Mutating a minibinder against a tail assembly protein

The target, a tail assembly protein or possibly one domain of it: MKLNDRLIDSFEFRGKTYPINLSFNRVLDVFDVIKDTFLNEFEKCLICIDILLDRDDLPLELSLELWIYIKEHFIDKERKQKPQLDIKGNPMPTLEKPEEHKKIIDFTADASYIYASFRQAYQINLFKEHDRLHWMEFTTLLDALPDNSIMQRIIAIRQWEDDGKGDKEHRNNMRKLKAKYSLDDGEEEDDGS

The starting design, a minibinder of 63 residues: MDEYEEFRRWLDEHFDELLAEALADRGDDTDVAGMSPDSRFRLYLRNYPRVRRAFRRDRARRR

The site on the target pairs hydrophobic side chains, including Phe38, Leu39, Leu46 and Ile47, with acidic ones, including Asp36, Glu43, Asp50 and Asp56. At the start, Glu3, Tyr4 and Phe7 of the binder's first helix gather around target Phe38. From the binder's second helix, Leu45 and Tyr48 lie against the area around target Ile47, while Arg46 and Arg52 form salt bridges with target Asp56 and Asp36, respectively.

All structures and outcomes here are computed predictions, and none has been tested by experiment. Each trial mutates the best design so far, called the reference, and is compared with it.

1. What does Ala54Leu, in the binder's second helix, do to the starting design? The predicted effect is positive. Neither side chain keeps a steady hold on the target, but the binder settles into a different position. Its Arg8 now makes a hydrogen bond to the backbone of target Phe38 and a salt bridge with Glu43, and its Phe41 also meets Glu43, while its Arg46 stops resting against Asp50. The leucine presumably acts indirectly, perhaps through how the binder's helices sit together. This design becomes the reference.

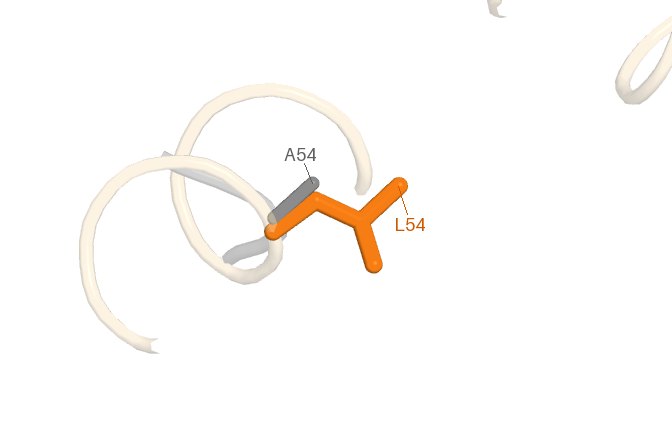
Ala54Leu, with the old side chain in gray and the new in orange; target residues, blue in these close-ups, are too distant to be drawn here. These views use one predicted model apiece and draw its polar contacts as dashes; a bond that most other predictions lack is treated as absent in the text.

2. How does the design fare with Tyr4Lys in the first helix? The predicted effect is negative, and the reference stays. Lysine touches target Phe38 as tyrosine did, but the binder shifts. Its Arg8 loses target Phe38 and Glu43, and its Arg42 loses a hydrogen bond to the backbone of Leu58. Contacts gained by binder Arg46 with Asp50 and Arg53 with Asp29 apparently do not compensate.

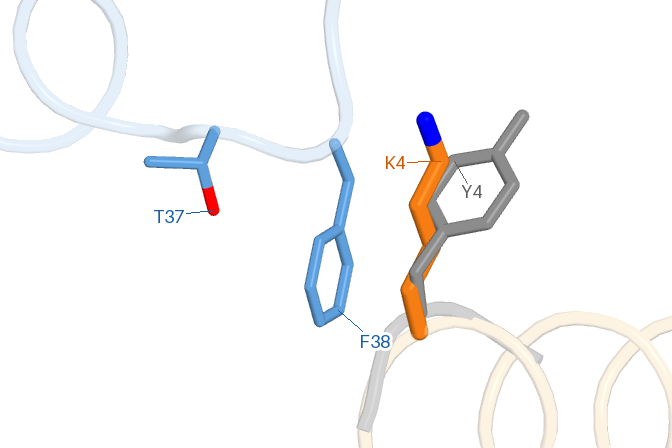
Tyr4Lys beside target Thr37 and Phe38, with the old binder laid onto the new pose.

3. What comes of Leu45Val, a shorter hydrophobic side chain in the second helix? It has a negative predicted effect and is dropped. Leucine spans target Glu43, Leu46 and Ile47, whereas valine reaches only the last two. Binder Tyr44 picks up a hydrogen bond to Glu43, but the result suggests that leucine's extra length fills this patch better.

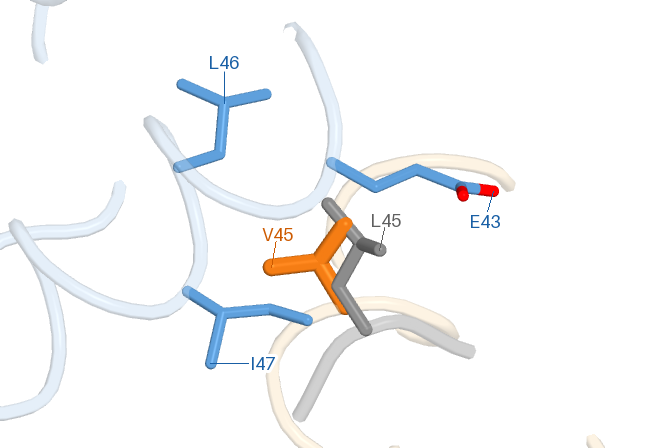
Leu45Val with target Glu43, Leu46 and Ile47.

4. What if Arg52Met and Phe55Met are made together in the second helix? The predicted effect is strongly negative, and neither is kept. In the reference, both positions lie against target Phe38, and Arg52 also forms salt bridges with Asp36 and Asp190. The variant cannot be placed on the target with confidence. Losing a positive charge and an aromatic ring could each matter, and this trial cannot separate them.

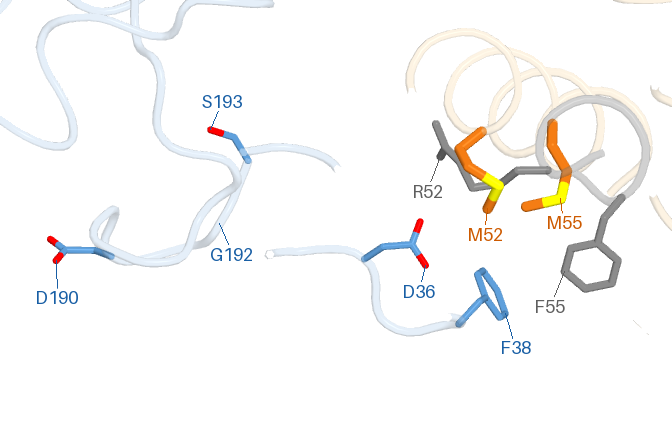
Arg52Met and Phe55Met with target Asp36, Phe38 and Asp190.

5. And what about Leu45Gly combined with Arg52Lys? Here the predicted effect is large and negative, so the reference stands. Glycine gives up target Glu43 and Leu46 and only grazes Ile47. Lysine retains the salt bridge with Asp36 and the contact with Phe38, but not the bridge to Asp190. Stripping the side chain from position 45 is a plausible cause, given trial 3, although the two mutations are not tested apart.

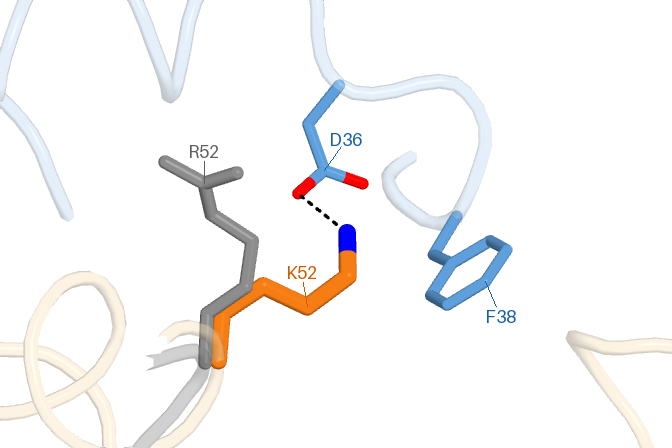
Arg52Lys near target Asp36 and Phe38, with the old binder laid onto the new pose.

6. Where do Glu3Ile in the first helix and Leu45Met in the second lead? To a strongly negative predicted effect, and both are discarded. Isoleucine still touches target Phe38 and adds Asp191, while methionine holds Glu43 and Ile47 but misses Leu46. The binder moves, gaining a salt bridge from its Arg46 to Asp50 but losing the contacts that its Arg8 and Phe41 acquired in trial 1. Either mutation could be responsible.

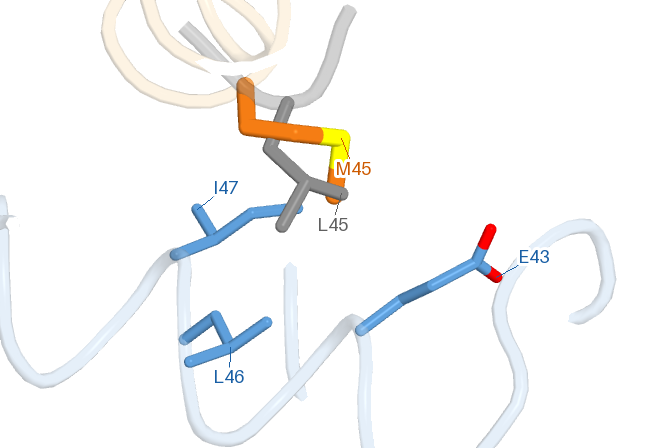
Leu45Met with target Glu43, Leu46 and Ile47.

7. What happens when Tyr4Lys is paired with Arg52Lys? The predicted effect is positive, and both mutations join Ala54Leu in a new reference. Both lysines touch target Phe38, and Lys52 keeps the salt bridge with Asp36 while giving up Asp190. Elsewhere, binder Arg46 gains a salt bridge with Asp50, and both it and Arg42 settle against Asp56. Lysine can suit such a site, offering a hydrocarbon stem to a ring and a charged tip to an acid. Since Tyr4Lys alone was unfavorable, Arg52Lys evidently helps in its presence, but whether it would help by itself is unknown.

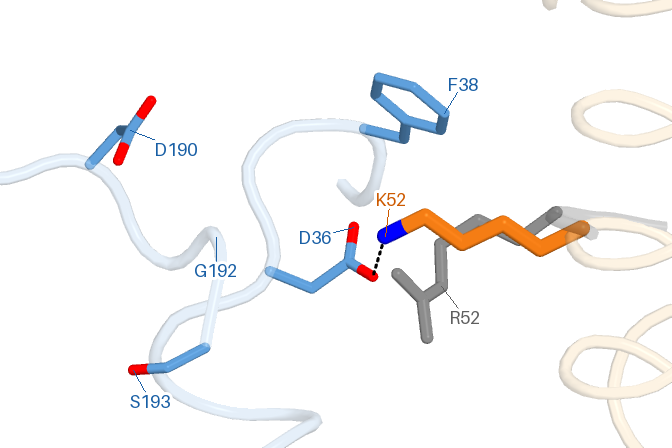
Arg52Lys with target Asp36, Phe38 and Asp190.

8. What is the result of Lys52Tyr, which puts an aromatic ring at this position? The predicted effect is sharply negative, leaving the reference as it is. Lysine served both target Asp36 and Phe38, and with tyrosine no reliable binding arrangement emerges. A ring might seem a natural partner for Phe38, but it cannot form the salt bridge, and its bulk may also fit poorly.

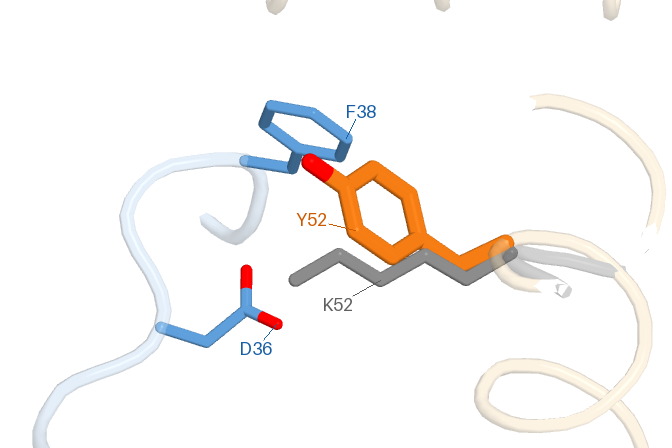
Lys52Tyr near target Asp36 and Phe38, with the variant laid onto the earlier design's pose.

9. How does the binder respond to Leu11Tyr in its first helix? With a strongly negative predicted effect, so leucine stays. Leu11 has no lasting contact with the target, yet the variant's placement becomes uncertain. The contacts do not explain this; the larger, more polar tyrosine may disturb the binder's own packing.

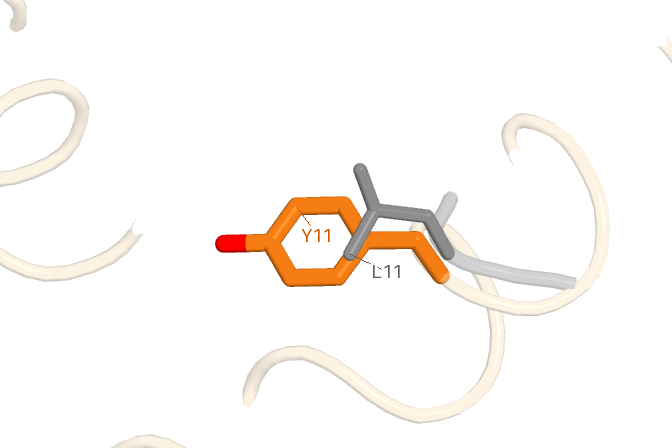
Leu11Tyr, laid onto the earlier design's pose, with no target residue near enough to be drawn.

10. What does Lys52His bring? Its predicted effect is also strongly negative, and it is not kept. Histidine still meets target Phe38, but the salt bridge with Asp36 disappears. Binder Phe41 also comes off Glu43, and binder Arg46 no longer rests against Asp56. Being shorter than lysine and mostly uncharged at neutral pH, histidine is probably a poor partner for the aspartate.

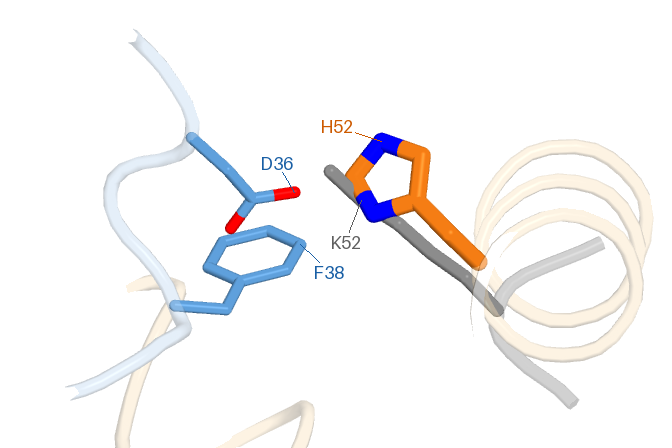
Lys52His with target Asp36 and Phe38.

11. What follows from Tyr48Glu in the second helix? A large negative predicted effect, and the tyrosine is retained. It makes a hydrogen bond to target Asp36 and lies against Leu39 and Ile47, whereas the glutamate variant finds no dependable position. Glutamate likely fails both roles, removing the ring from the hydrophobic patch and bringing a negative charge near Asp36.

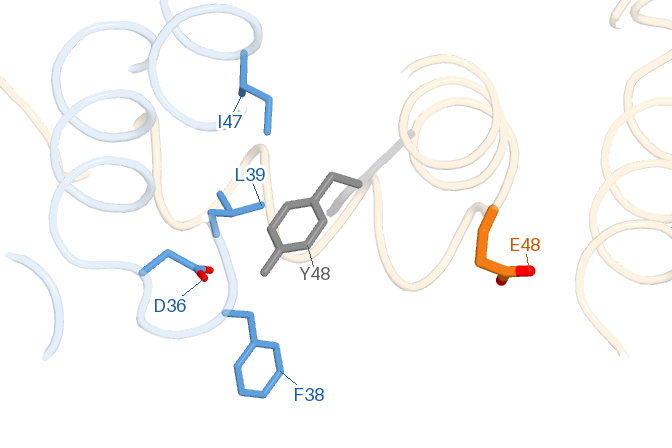
Tyr48Glu near target Asp36, Phe38, Leu39 and Ile47, with the variant laid onto the earlier design's pose.

12. How do Gly34Thr, in a binder loop, and Phe41Tyr, in the second helix, perform together? The predicted effect is negative, and the reference is unchanged. Position 34 has no steady target contact before or after. Tyr41 keeps phenylalanine's contact with target Glu43 and adds a hydrogen bond to it, but binder Arg8 loses both Glu43 and the Phe38 backbone. The new hydroxyl might compete with Arg8, or threonine might strain the loop; the trial does not distinguish these.

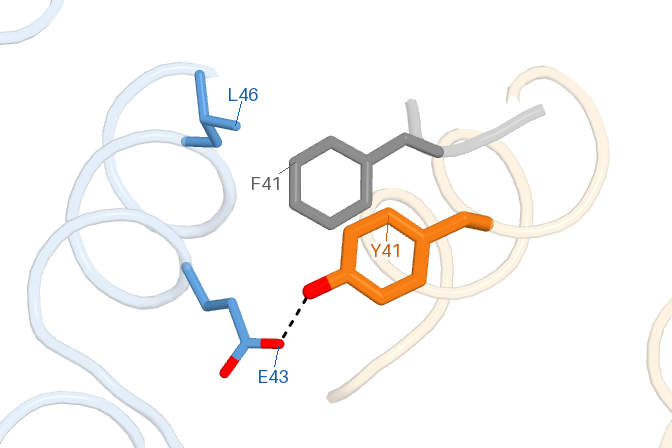
Phe41Tyr with target Glu43 and Leu46.

13. What difference does Arg8Gln make in the first helix? The predicted effect is strongly negative, so arginine remains. It links the backbone of target Phe38 with the side chain of Glu43, while the shorter, neutral glutamine holds nothing steadily. Binder Arg42 also loses the Leu58 backbone, and binder Phe55 leaves Phe38. This suggests that Arg8 helps seat the whole binder.

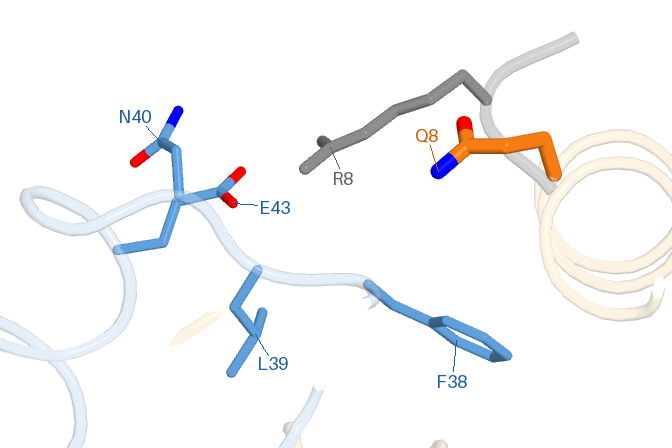
Arg8Gln with target Phe38, Leu39, Asn40 and Glu43.

14. What about Lys52Met, a side chain of similar shape without the charge? The predicted effect is heavily negative, and lysine stays. Methionine preserves the contact with target Phe38 but cannot form the salt bridge with Asp36. The binder shifts, its Arg8 and Phe41 let go, and its Arg46 gains a salt bridge with Asp54 while coming close to the like-charged target Arg26. With tyrosine and histidine also faring badly, charge appears to be what position 52 needs.

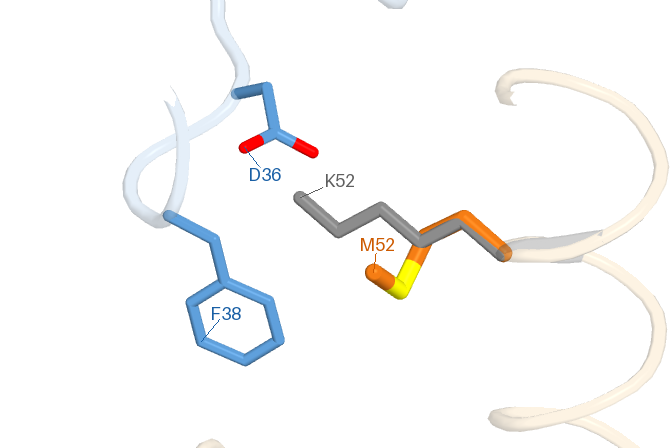
Lys52Met near target Asp36 and Phe38, with the old binder laid onto the new pose.

15. What does Arg42Trp do in the second helix? It gives a negative predicted effect and is set aside. Arginine donates hydrogen bonds to the backbone of target Asp56 and Leu58, whereas tryptophan leans on Leu46 instead. The binder moves, and although its Pro49 gains Ile51, its Glu3 loses Phe38 and its Arg8 loses Phe38 and Glu43. The hydrophobic contact seems a poor exchange for anchoring that target loop.

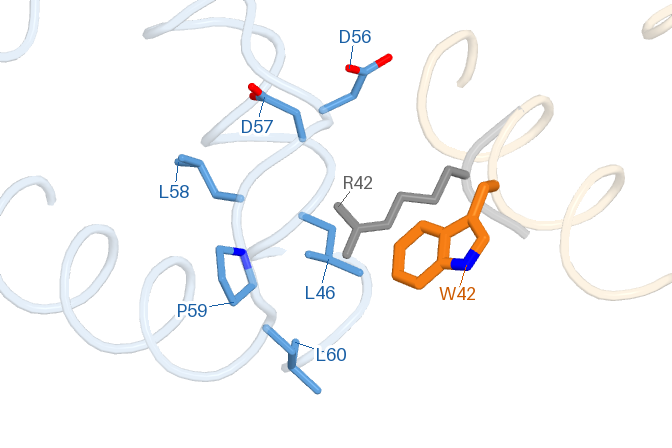
Arg42Trp with target Leu46, Asp56, Leu58 and neighboring residues.

The best design overall comes from trial 7 and carries Tyr4Lys, Arg52Lys and Ala54Leu. It is predicted to be far better than the start, and its interface is modelled with confidence.

Its sequence: MDEKEEFRRWLDEHFDELLAEALADRGDDTDVAGMSPDSRFRLYLRNYPRVKRLFRRDRARRR

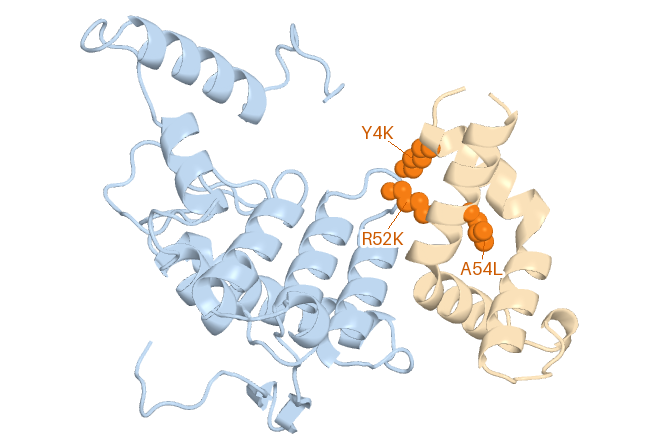
The final complex, with the target in pale blue, the binder in pale orange and the side chains that differ from the start as orange spheres.

For this target, the predictions favor a binder that covers the hydrophobic surface and meets the surrounding acids with positive charges. Binder Glu3, Lys4, Phe7, Lys52 and Phe55 surround target Phe38. Leucine is preferred at position 45 to span target Glu43, Leu46 and Ile47, with Phe41 also against Glu43. Tyrosine suits position 48, where its ring covers target Leu39 and Ile47 and it hydrogen-bonds to Asp36.

Long, positively charged side chains are favored at position 52 for target Asp36, at position 8 for Glu43 and the Phe38 backbone, and at position 42 for the backbone of Asp56 and Leu58. Binder Arg46 adds salt bridges to Asp50 and Asp56, though it is never mutated here. Away from the interface, the predictions favor leucine at binder positions 11 and 54. They argue against neutral replacements at 8, 42 or 52, a shorter side chain at 45, an acid at 48, and lysine at 4 without its partner at 52.